# Nanobody variants against a phage gp6-like head-tail connector protein

The target is a phage gp6-like head-tail connector protein from Bacillaceae. Its site combines a helical surface of aromatic, aliphatic, polar and acidic side chains with neighbouring loop residues.

Target sequence: MDTQEVKDILGITNSKHDFYIQTSIPLFIEFIQEYSNNTFTDENGNVVLKGGAKIALAKMIEYNMNKSGQSSRSFGEVSYSYDTDFPQSILKLLQPYLRIKV

The binder is a 121-residue nanobody (VHH), whose binding loops are called CDR1, CDR2 and CDR3.

Starting sequence: EVQLVESGGGLVQPGRSLTLSCAASGFSVSTALMTWYRQAPGKQRELVAFIYSTKSSEADSVKGRFTISRDNAKNSIYLQMNSLRPEDTALYYCAAFISSRLRGLSGRGYWGQGTQVTVSS

Predicted complex (target, then binder):
């Protein structure tokens, strides 16, 4: 999943937040893997998100952009959010991908 | 105790190079989102570069001139700044954001005190 896919899902047409989105992708992919106990790897070892997991990643990035709120369009001190306190509306998108931990 | 200490800033002429260093303690740089930010006088803080896991990149405004790197043995990150311009004049900060796997952060991150870079003739 790359920056353009996130922008397409969120309906973002400008490049104002491109680098923040790019920075956020690997962090929230790791959260998704940890939360679901699922690596999302293909046969070549590449991480490939599918369906709802792609949408969850995009919404996690959007959530953090908006959670900082007051300066979501800049990388000022209050807009440097990478919180993982996601609402159930986002987390339920991962439900089909949850794996049993042993 | 998490600490980040930047160094390597200074006064340099346009076209010259500097290497910034950020020494980390209290966590491993190999497991965190490590970043360089800068703030010019009167401007908002700008993300300049990041490194996380096997991925790294620099902002378009500095791409081709700045390169982030990481040395896990020294628990440090670096910013190699080439072809410096007056508009690169800023206070440069190292910041660390720990993933949910490590827990204990609200997502605000840990910040160094900054190192001043001044590019002037």
């Amino acid at each position: 999943m790359d920056t353009q896919e996130v922008k397409d899902i969120l309906g973002i047409t400008n490049s104002k937040h491109d680098f923040y989105i790019q920075t956020s992708i690997p962090l929230f992919i790791e959260f998704i893997q940890e939360y679901s106990n699922n690596t999302f790897t293909d046969e070549n070892g590449n991480v490939v998100l599918k369906g709802g997991a792609k949408i969850a990643l995009a919404k996690m990035i959007e959530y953090n952009m908006n959670k900082s709120g007051q300066s979501s369009r800049s990388f000022g001190e209050v807009s440097y959010s990478y919180d993982t306190d996601f609402p159930q509306s986002i987390l339920k998108l991962l439900q089909p991908y949850l794996r049993i931990k042993v | 105790e998490v600490q980040l200490v930047e160094s390597g800033g200074g006064l340099v002429q346009p076209g010259r190079s500097l290497t910034l260093s950020c020494a980390a303690s209290g966590f491993s740089v190999s497991t965190a989102l490590m970043t360089w930010y800068r703030q010019a006088p009167g401007k908002q803080r700008e993300l300049v570069a990041f490194i996380y896991s096997t991925k790294s990149s620099e902002a378009d405004s500095v791409k081709g001139r700045f390169t982030i790197s990481r040395d896990n043995a020294k628990n440090s990150i670096y910013l190699q700044m080439n072809s410096l311009r007056p508009e690169d004049t800023a206070l440069y900060y190292c910041a660390a954001f720990i993933s949910s796997r490590l827990r204990g952060l609200s997502g605000r991150g840990y910040w160094g005190q900054g190192t001043q870079v001044t590019v002037s003739s």

All structures and outcomes here are computed predictions, not laboratory measurements. Numbering is sequential along each chain and follows no antibody scheme. Mutations are always in the binder, and target residues are marked as such. Each variant is built on and compared with the reference, the best design so far. The first reference is the starting design, which has no reliably predicted position on the target.

## 1. Variant p.Ala59Phe

Problem: Does p.Ala59Phe in CDR2 make the binder bind better in the prediction?

Solution: No, it is predicted to bind worse, so Ala59 stays. A methyl group gives way to a bulky aromatic side chain, but neither design is placed reliably enough for contacts to explain the loss.

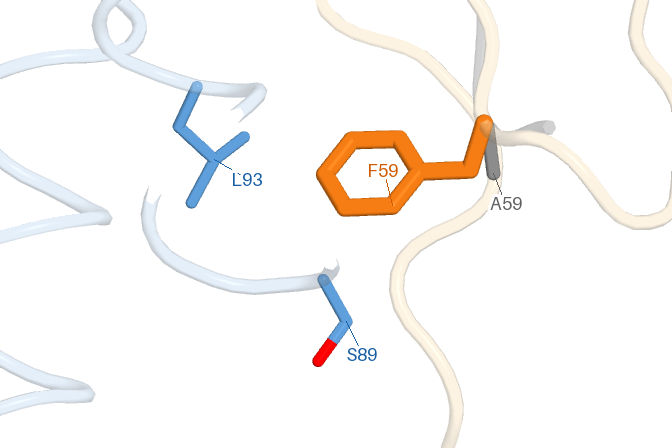
Close-up of p.Ala59Phe with the old binder laid onto the new pose, showing the old side chain in gray, the new one in orange and target Ser89 and Leu93 in blue. The close-ups each come from a single predicted structure, whose polar contacts are dashed; the discussion ignores those that don't recur across predictions.

## 2. Variant p.Ser100Ile

Problem: Does p.Ser100Ile in CDR3 disrupt the modelled association?

Solution: No, modelled association is essentially unaffected, and Ser100 stays. The binder's placement is uncertain with either the small hydroxyl or the branched hydrocarbon.

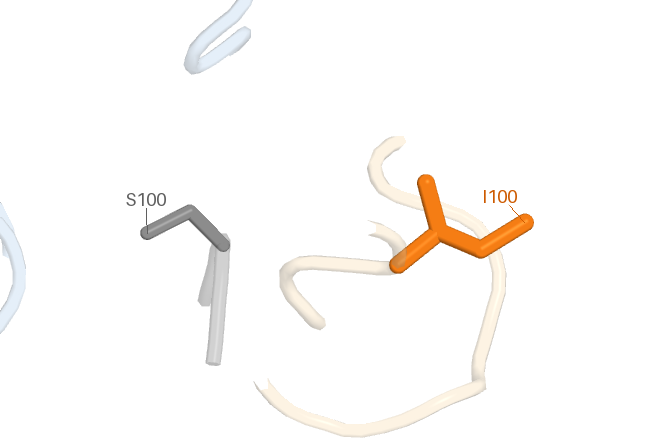
Close-up of p.Ser100Ile with the old binder laid onto the new pose and no target residue near enough to draw.

## 3. Variant p.Phe97Pro

Problem: What does p.Phe97Pro in CDR3 do to predicted binding?

Solution: It weakens predicted binding, so Phe97 stays. Proline removes an aromatic ring and constrains the backbone at the start of the loop. Either could matter, but there are no dependable contacts to judge from.

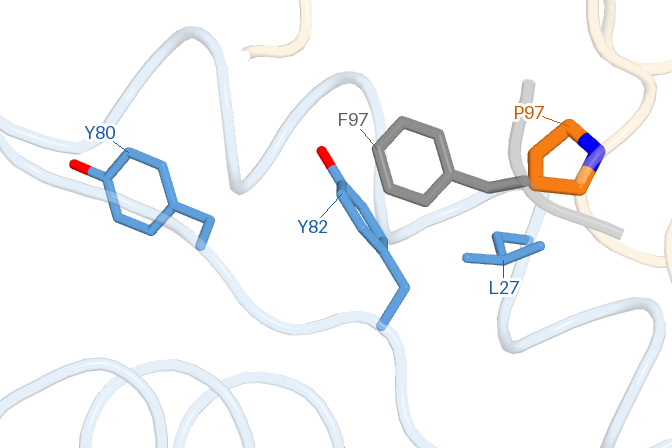
Close-up of p.Phe97Pro with target Leu27, Tyr80 and Tyr82.

## 4. Variant p.Leu33Glu/p.Phe97Ile

Problem: How does predicted affinity change with p.Leu33Glu/p.Phe97Ile?

Solution: Predicted affinity falls, and neither mutation is kept. CDR1 gains a charge while CDR3 loses a ring. The pose remains unresolved, and the two effects cannot be separated.

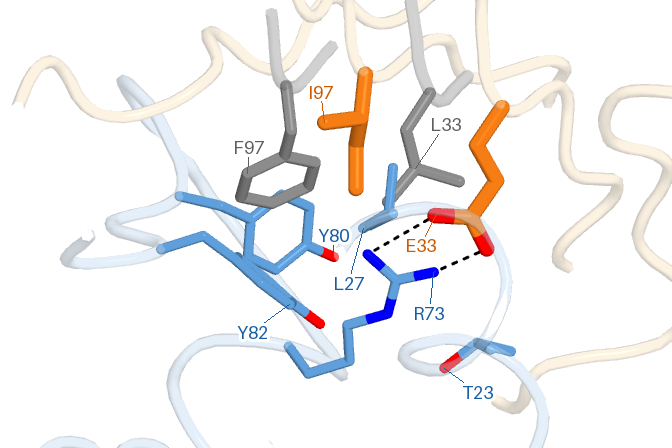
Close-up of p.Leu33Glu/p.Phe97Ile with target Thr23, Leu27, Arg73, Tyr80 and Tyr82.

## 5. Variant p.Gly107Ile

Problem: Is p.Gly107Ile in CDR3 expected to improve or spoil binding?

Solution: It is expected to improve binding greatly, and this variant becomes the reference. Glycine offers no side chain, and the binder's placement with it is uncertain. Now a well-defined pose appears, with Ile107 nestled against target Leu27, Phe28, Phe31 and Thr84. Covering this largely hydrophobic patch with a branched hydrocarbon probably anchors the loop.

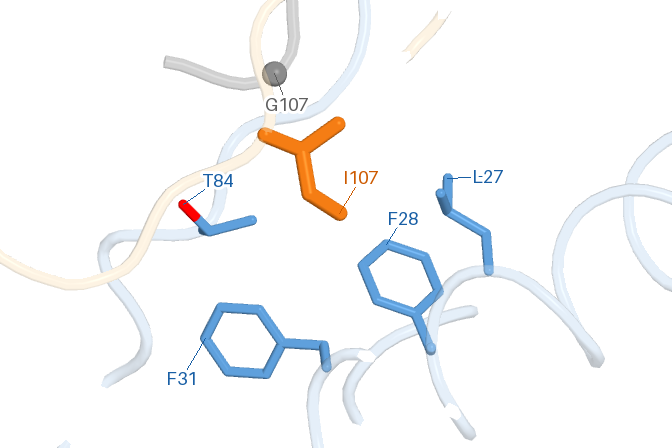
Close-up of p.Gly107Ile with target Leu27, Phe28, Phe31 and Thr84, the old binder laid onto the new pose.

## 6. Variant p.Leu105His

Problem: Does p.Leu105His in CDR3 give better predicted binding?

Solution: No, predicted binding is far worse, so Leu105 stays. The leucine lies against target Phe31, Glu34 and Tyr35, whereas the histidine variant has no reliable pose. A polar imidazole probably suits the two aromatic neighbours less well than an aliphatic side chain.

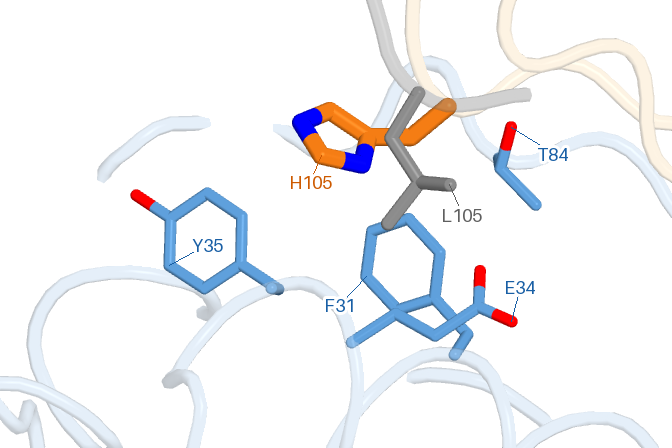
Close-up of p.Leu105His with target Phe31, Glu34, Tyr35 and Thr84.

## 7. Variant p.Phe97Glu/p.Leu102Asp

Problem: Does p.Phe97Glu/p.Leu102Asp in CDR3 disrupt the modelled association?

Solution: Yes, modelled association is severely disrupted, and the reference stands. Phe97 rests on target Ser81 and Tyr82, while Leu102 has no consistent target partner. With both turned acidic, the pose becomes uncertain. Losing the aromatic contact is a plausible cause, although Asp102 may also disturb the loop.

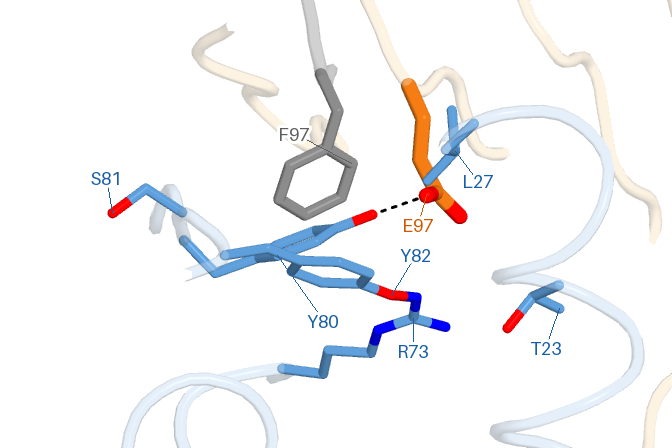
Close-up of p.Phe97Glu with target Thr23, Leu27, Arg73, Tyr80, Ser81 and Tyr82.

## 8. Variant p.Leu33Ile

Problem: What does p.Leu33Ile in CDR1 do to computed binding?

Solution: It weakens computed binding sharply, so Leu33 stays. The leucine sits against target Thr23 and Leu27, and with isoleucine the binder loses its defined placement. The two residues are isomers that branch at different carbons, which suggests that shape matters here beyond hydrophobicity.

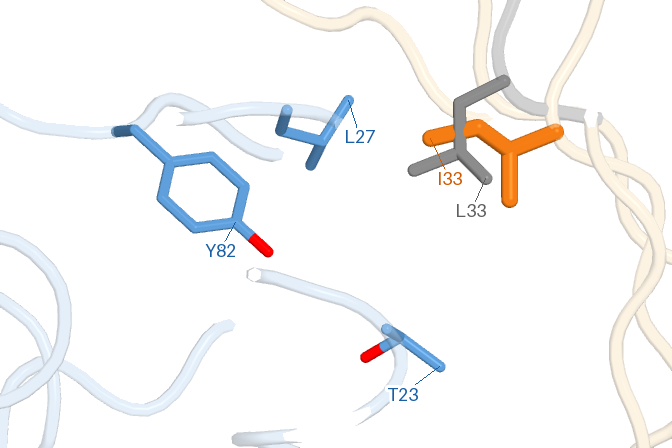
Close-up of p.Leu33Ile with target Thr23, Leu27 and Tyr82.

## 9. Variant p.Ser106Phe

Problem: Is p.Ser106Phe in CDR3 predicted to improve or spoil binding?

Solution: It is predicted to spoil binding badly, so Ser106 stays. The serine only grazes target Phe31 and Thr84, and phenylalanine leaves no dependable pose. A large ring between binder Leu105 and Ile107 may crowd those neighbours out of position.

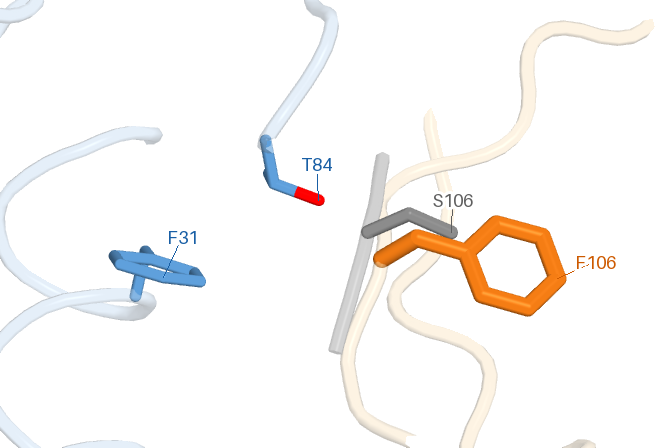
Close-up of p.Ser106Phe with target Phe31 and Thr84.

## 10. Variant p.Ser53Lys/p.Ser99Ile

Problem: What change in predicted affinity results from p.Ser53Lys/p.Ser99Ile?

Solution: Predicted affinity rises greatly, and both mutations enter the reference. In CDR2, Ser53 has no lasting contact, whereas Lys53 forms a salt bridge with target Glu30. In CDR3, Ser99 only brushes that glutamate, whereas Ile99 fits against target Leu27, Glu30 and Phe31. Charge pairing and added hydrophobic burial may both help, but they arrive together and the pose shifts, so neither earns sole credit.

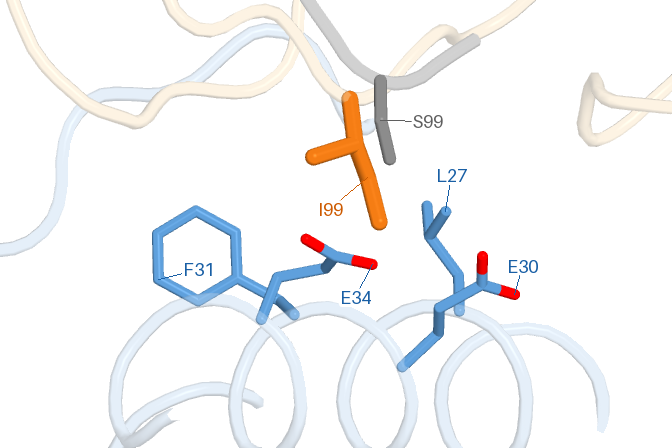
Close-up of p.Ser99Ile with target Leu27, Glu30, Phe31 and Glu34.

## 11. Variant p.Ser57Asp

Problem: Does p.Ser57Asp in CDR2 make predicted binding better?

Solution: No, predicted binding stays about the same, and Ser57 is retained. Both side chains hydrogen-bond to target Gln22. Aspartate also presses against that residue, with no evident benefit.

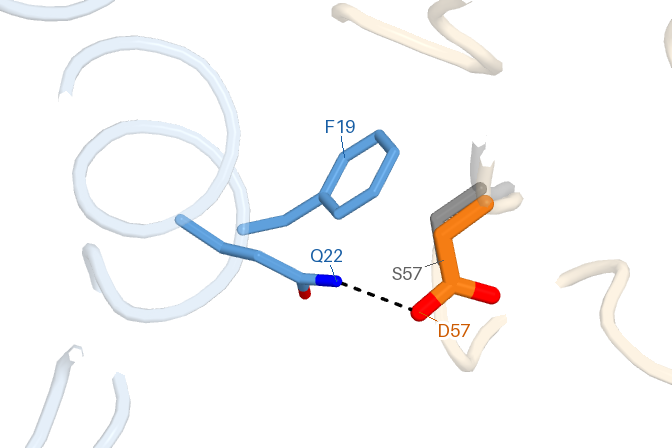
Close-up of p.Ser57Asp with target Phe19 and Gln22.

## 12. Variant p.Phe97Asp/p.Ile99Leu

Problem: Does p.Phe97Asp/p.Ile99Leu in CDR3 disrupt the computed association?

Solution: Yes, computed association is strongly disrupted, and neither mutation is kept. Phe97 contacts target Ser81 and Tyr82, while Asp97 meets target Leu27 and Tyr82, salt-bridges to target Arg73 and hydrogen-bonds to target Tyr80. At position 99, leucine keeps target Glu30 but trades target Leu27 and Phe31 for Glu34. The pose shifts, bringing binder Arg45 against target Phe75 and binder Tyr52 against target Glu30. The new contacts probably fail to repay the lost hydrophobic burial, though neither mutation is tested alone.

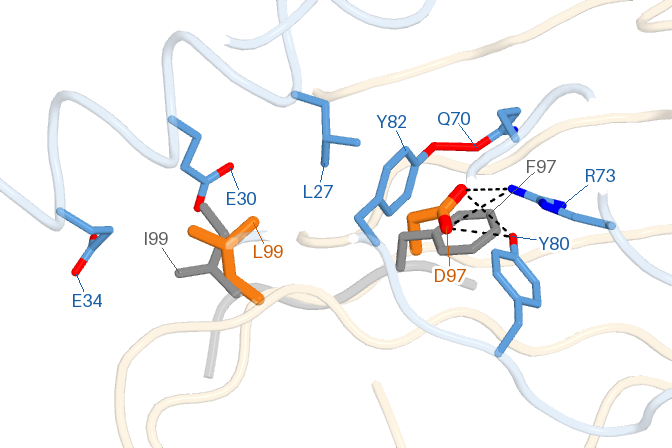
Close-up of p.Phe97Asp/p.Ile99Leu with target Leu27, Glu30, Glu34, Gln70, Arg73, Tyr80 and Tyr82.

## 13. Variant p.Lys53Asn

Problem: What does p.Lys53Asn in CDR2 do to predicted binding?

Solution: Nothing notable: predicted binding holds steady, and Lys53 stays. The salt bridge to target Glu30 dwindles to a glancing contact. Elsewhere, binder Arg101 gains a hydrogen bond to the backbone of target Glu34, binder Trp111 settles against target Tyr80, and binder Phe97 leaves target Ser81. The bridge seems dispensable, hinting that Ile99 matters more in variant 10, although these other changes could be compensating.

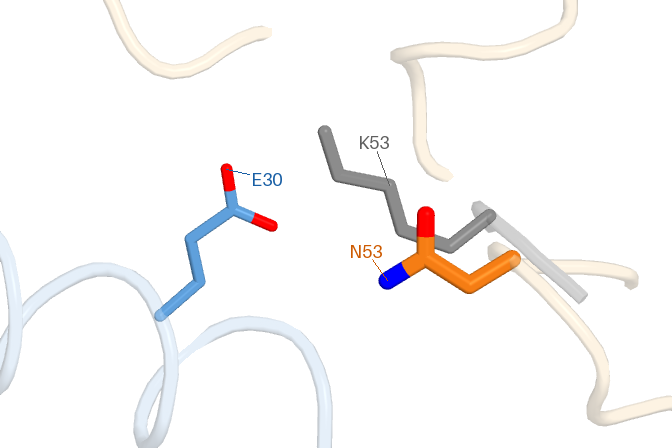
Close-up of p.Lys53Asn with target Glu30.

## 14. Variant p.Arg101Ser

Problem: How does predicted affinity respond to p.Arg101Ser in CDR3?

Solution: Predicted affinity is about unchanged, and Arg101 stays. The arginine forms a salt bridge with target Glu34 but also lies near the positive charge of target Lys101. Serine makes no persistent contact, so losing both attraction and repulsion may roughly cancel out.

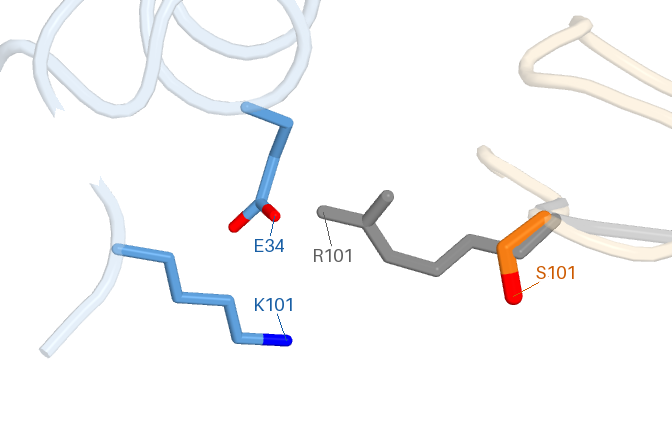
Close-up of p.Arg101Ser with target Glu34 and Lys101.

## 15. Variant p.Lys55Tyr

Problem: Does p.Lys55Tyr in CDR2 improve or spoil modelled binding?

Solution: It improves modelled binding, and this variant becomes the reference. Lys55 hardly reaches target Pro26, whereas Tyr55 rests against it. Aromatic rings often pair well with proline, which probably explains the gain. Binder Arg101, Trp111 and Phe97 change contacts just as in variant 13, where the outcome is neutral, so those changes are a less likely cause.

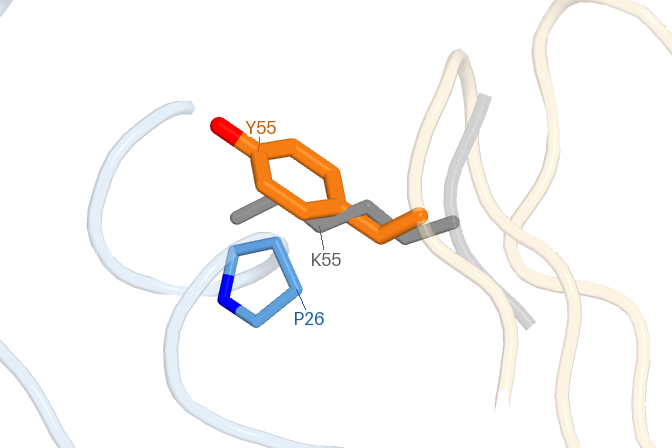
Close-up of p.Lys55Tyr with target Pro26.

## 16. Variant p.Glu58Tyr

Problem: Is the binder predicted to bind better with p.Glu58Tyr in CDR2?

Solution: No, it is predicted to bind far worse, so Glu58 stays. Both side chains merely skim target Phe19, so the local contact does not explain the result. However, the pose shifts, separating binder Leu33 from target Tyr82, binder Leu47 from target Thr23 and binder Ala59 from target Phe19. The harm therefore appears indirect.

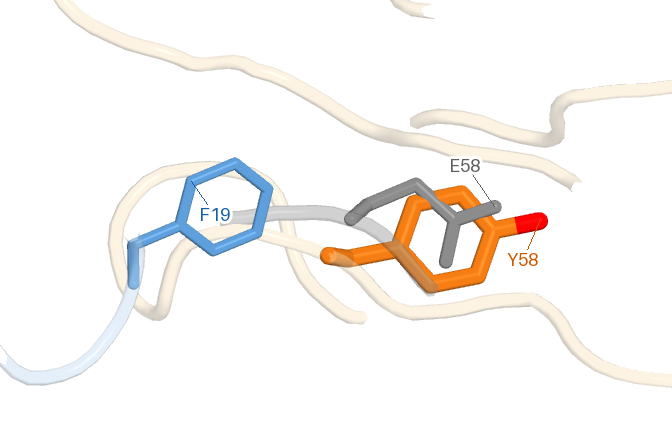
Close-up of p.Glu58Tyr with target Phe19.

## 17. Variant p.Leu105Phe

Problem: Does p.Leu105Phe in CDR3 disrupt the predicted association?

Solution: Yes, predicted association is heavily disrupted, and Leu105 stays. Leucine contacts target Phe31, Glu34 and Tyr35. Phenylalanine keeps the first two, loses the tyrosine and reaches target Glu30 and Thr84, with a backbone hydrogen bond to the latter.

Binder Arg101 gains a salt bridge with target Glu30 and leans on target Glu34, but loses its hydrogen bond to that residue's backbone. Meanwhile, binder Leu33 loses target Leu27 and binder Ile99 loses target Phe31. The larger ring seems to unsettle the hydrophobic core. Together with the histidine result, this suggests that rings fit poorly here.

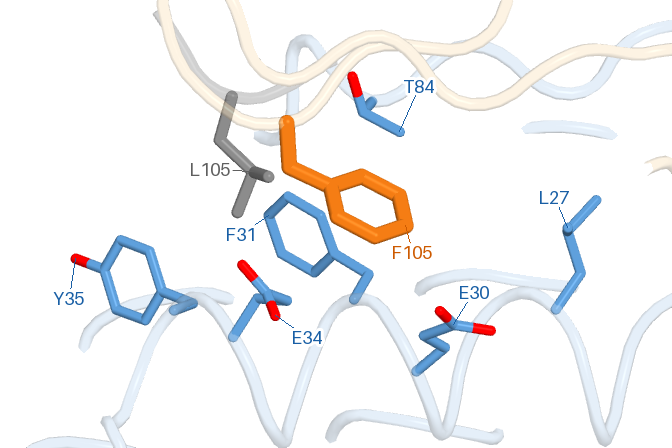
Close-up of p.Leu105Phe with target Leu27, Glu30, Phe31, Glu34, Tyr35 and Thr84.

## The best design

Variant 15 ranks best, differing from the start by p.Ser53Lys/p.Lys55Tyr/p.Ser99Ile/p.Gly107Ile. Its predicted binding is far better than that of the start, and its interface is modelled with confidence.

Final sequence: EVQLVESGGGLVQPGRSLTLSCAASGFSVSTALMTWYRQAPGKQRELVAFIYKTYSSEADSVKGRFTISRDNAKNSIYLQMNSLRPEDTALYYCAAFIISRLRGLSIRGYWGQGTQVTVSS

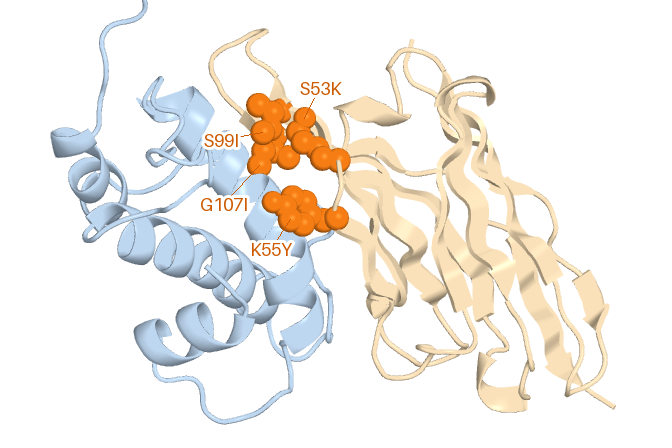
The whole final complex, with the target in pale blue, the binder in pale orange and the side chains that differ from the start as orange spheres.

## What this target wants from a binder

The predictions favor closely fitting aliphatic side chains over the helical patch around target Leu27, Phe28 and Phe31. Binder Ile107 has the clearest support, alongside leucine at positions 33 and 105. Ile99 covers the same patch, though it is never tested alone. At the edges, the predictions favor aromatic rings: binder Tyr55 on target Pro26 and, less certainly, binder Phe97 on target Tyr82.

Binder Leu47, Phe50 and Tyr52 extend the modelled interface along the helical surface, and framework Arg45 and Trp111 meet target Tyr80, but no variant tests them. Polar positions look more forgiving: binder position 57 accepts serine or aspartate, and the salt bridge from either Lys53 or Arg101 can go at little predicted cost.

The predictions disfavor rings at binder position 105, bulky aromatics at 58 and 106, isoleucine at 33 and proline at 97. Paired mutations that put an acid at 33 or 97 also rank poorly. Above all, they favor preserving the hydrophobic fit over collecting extra contacts.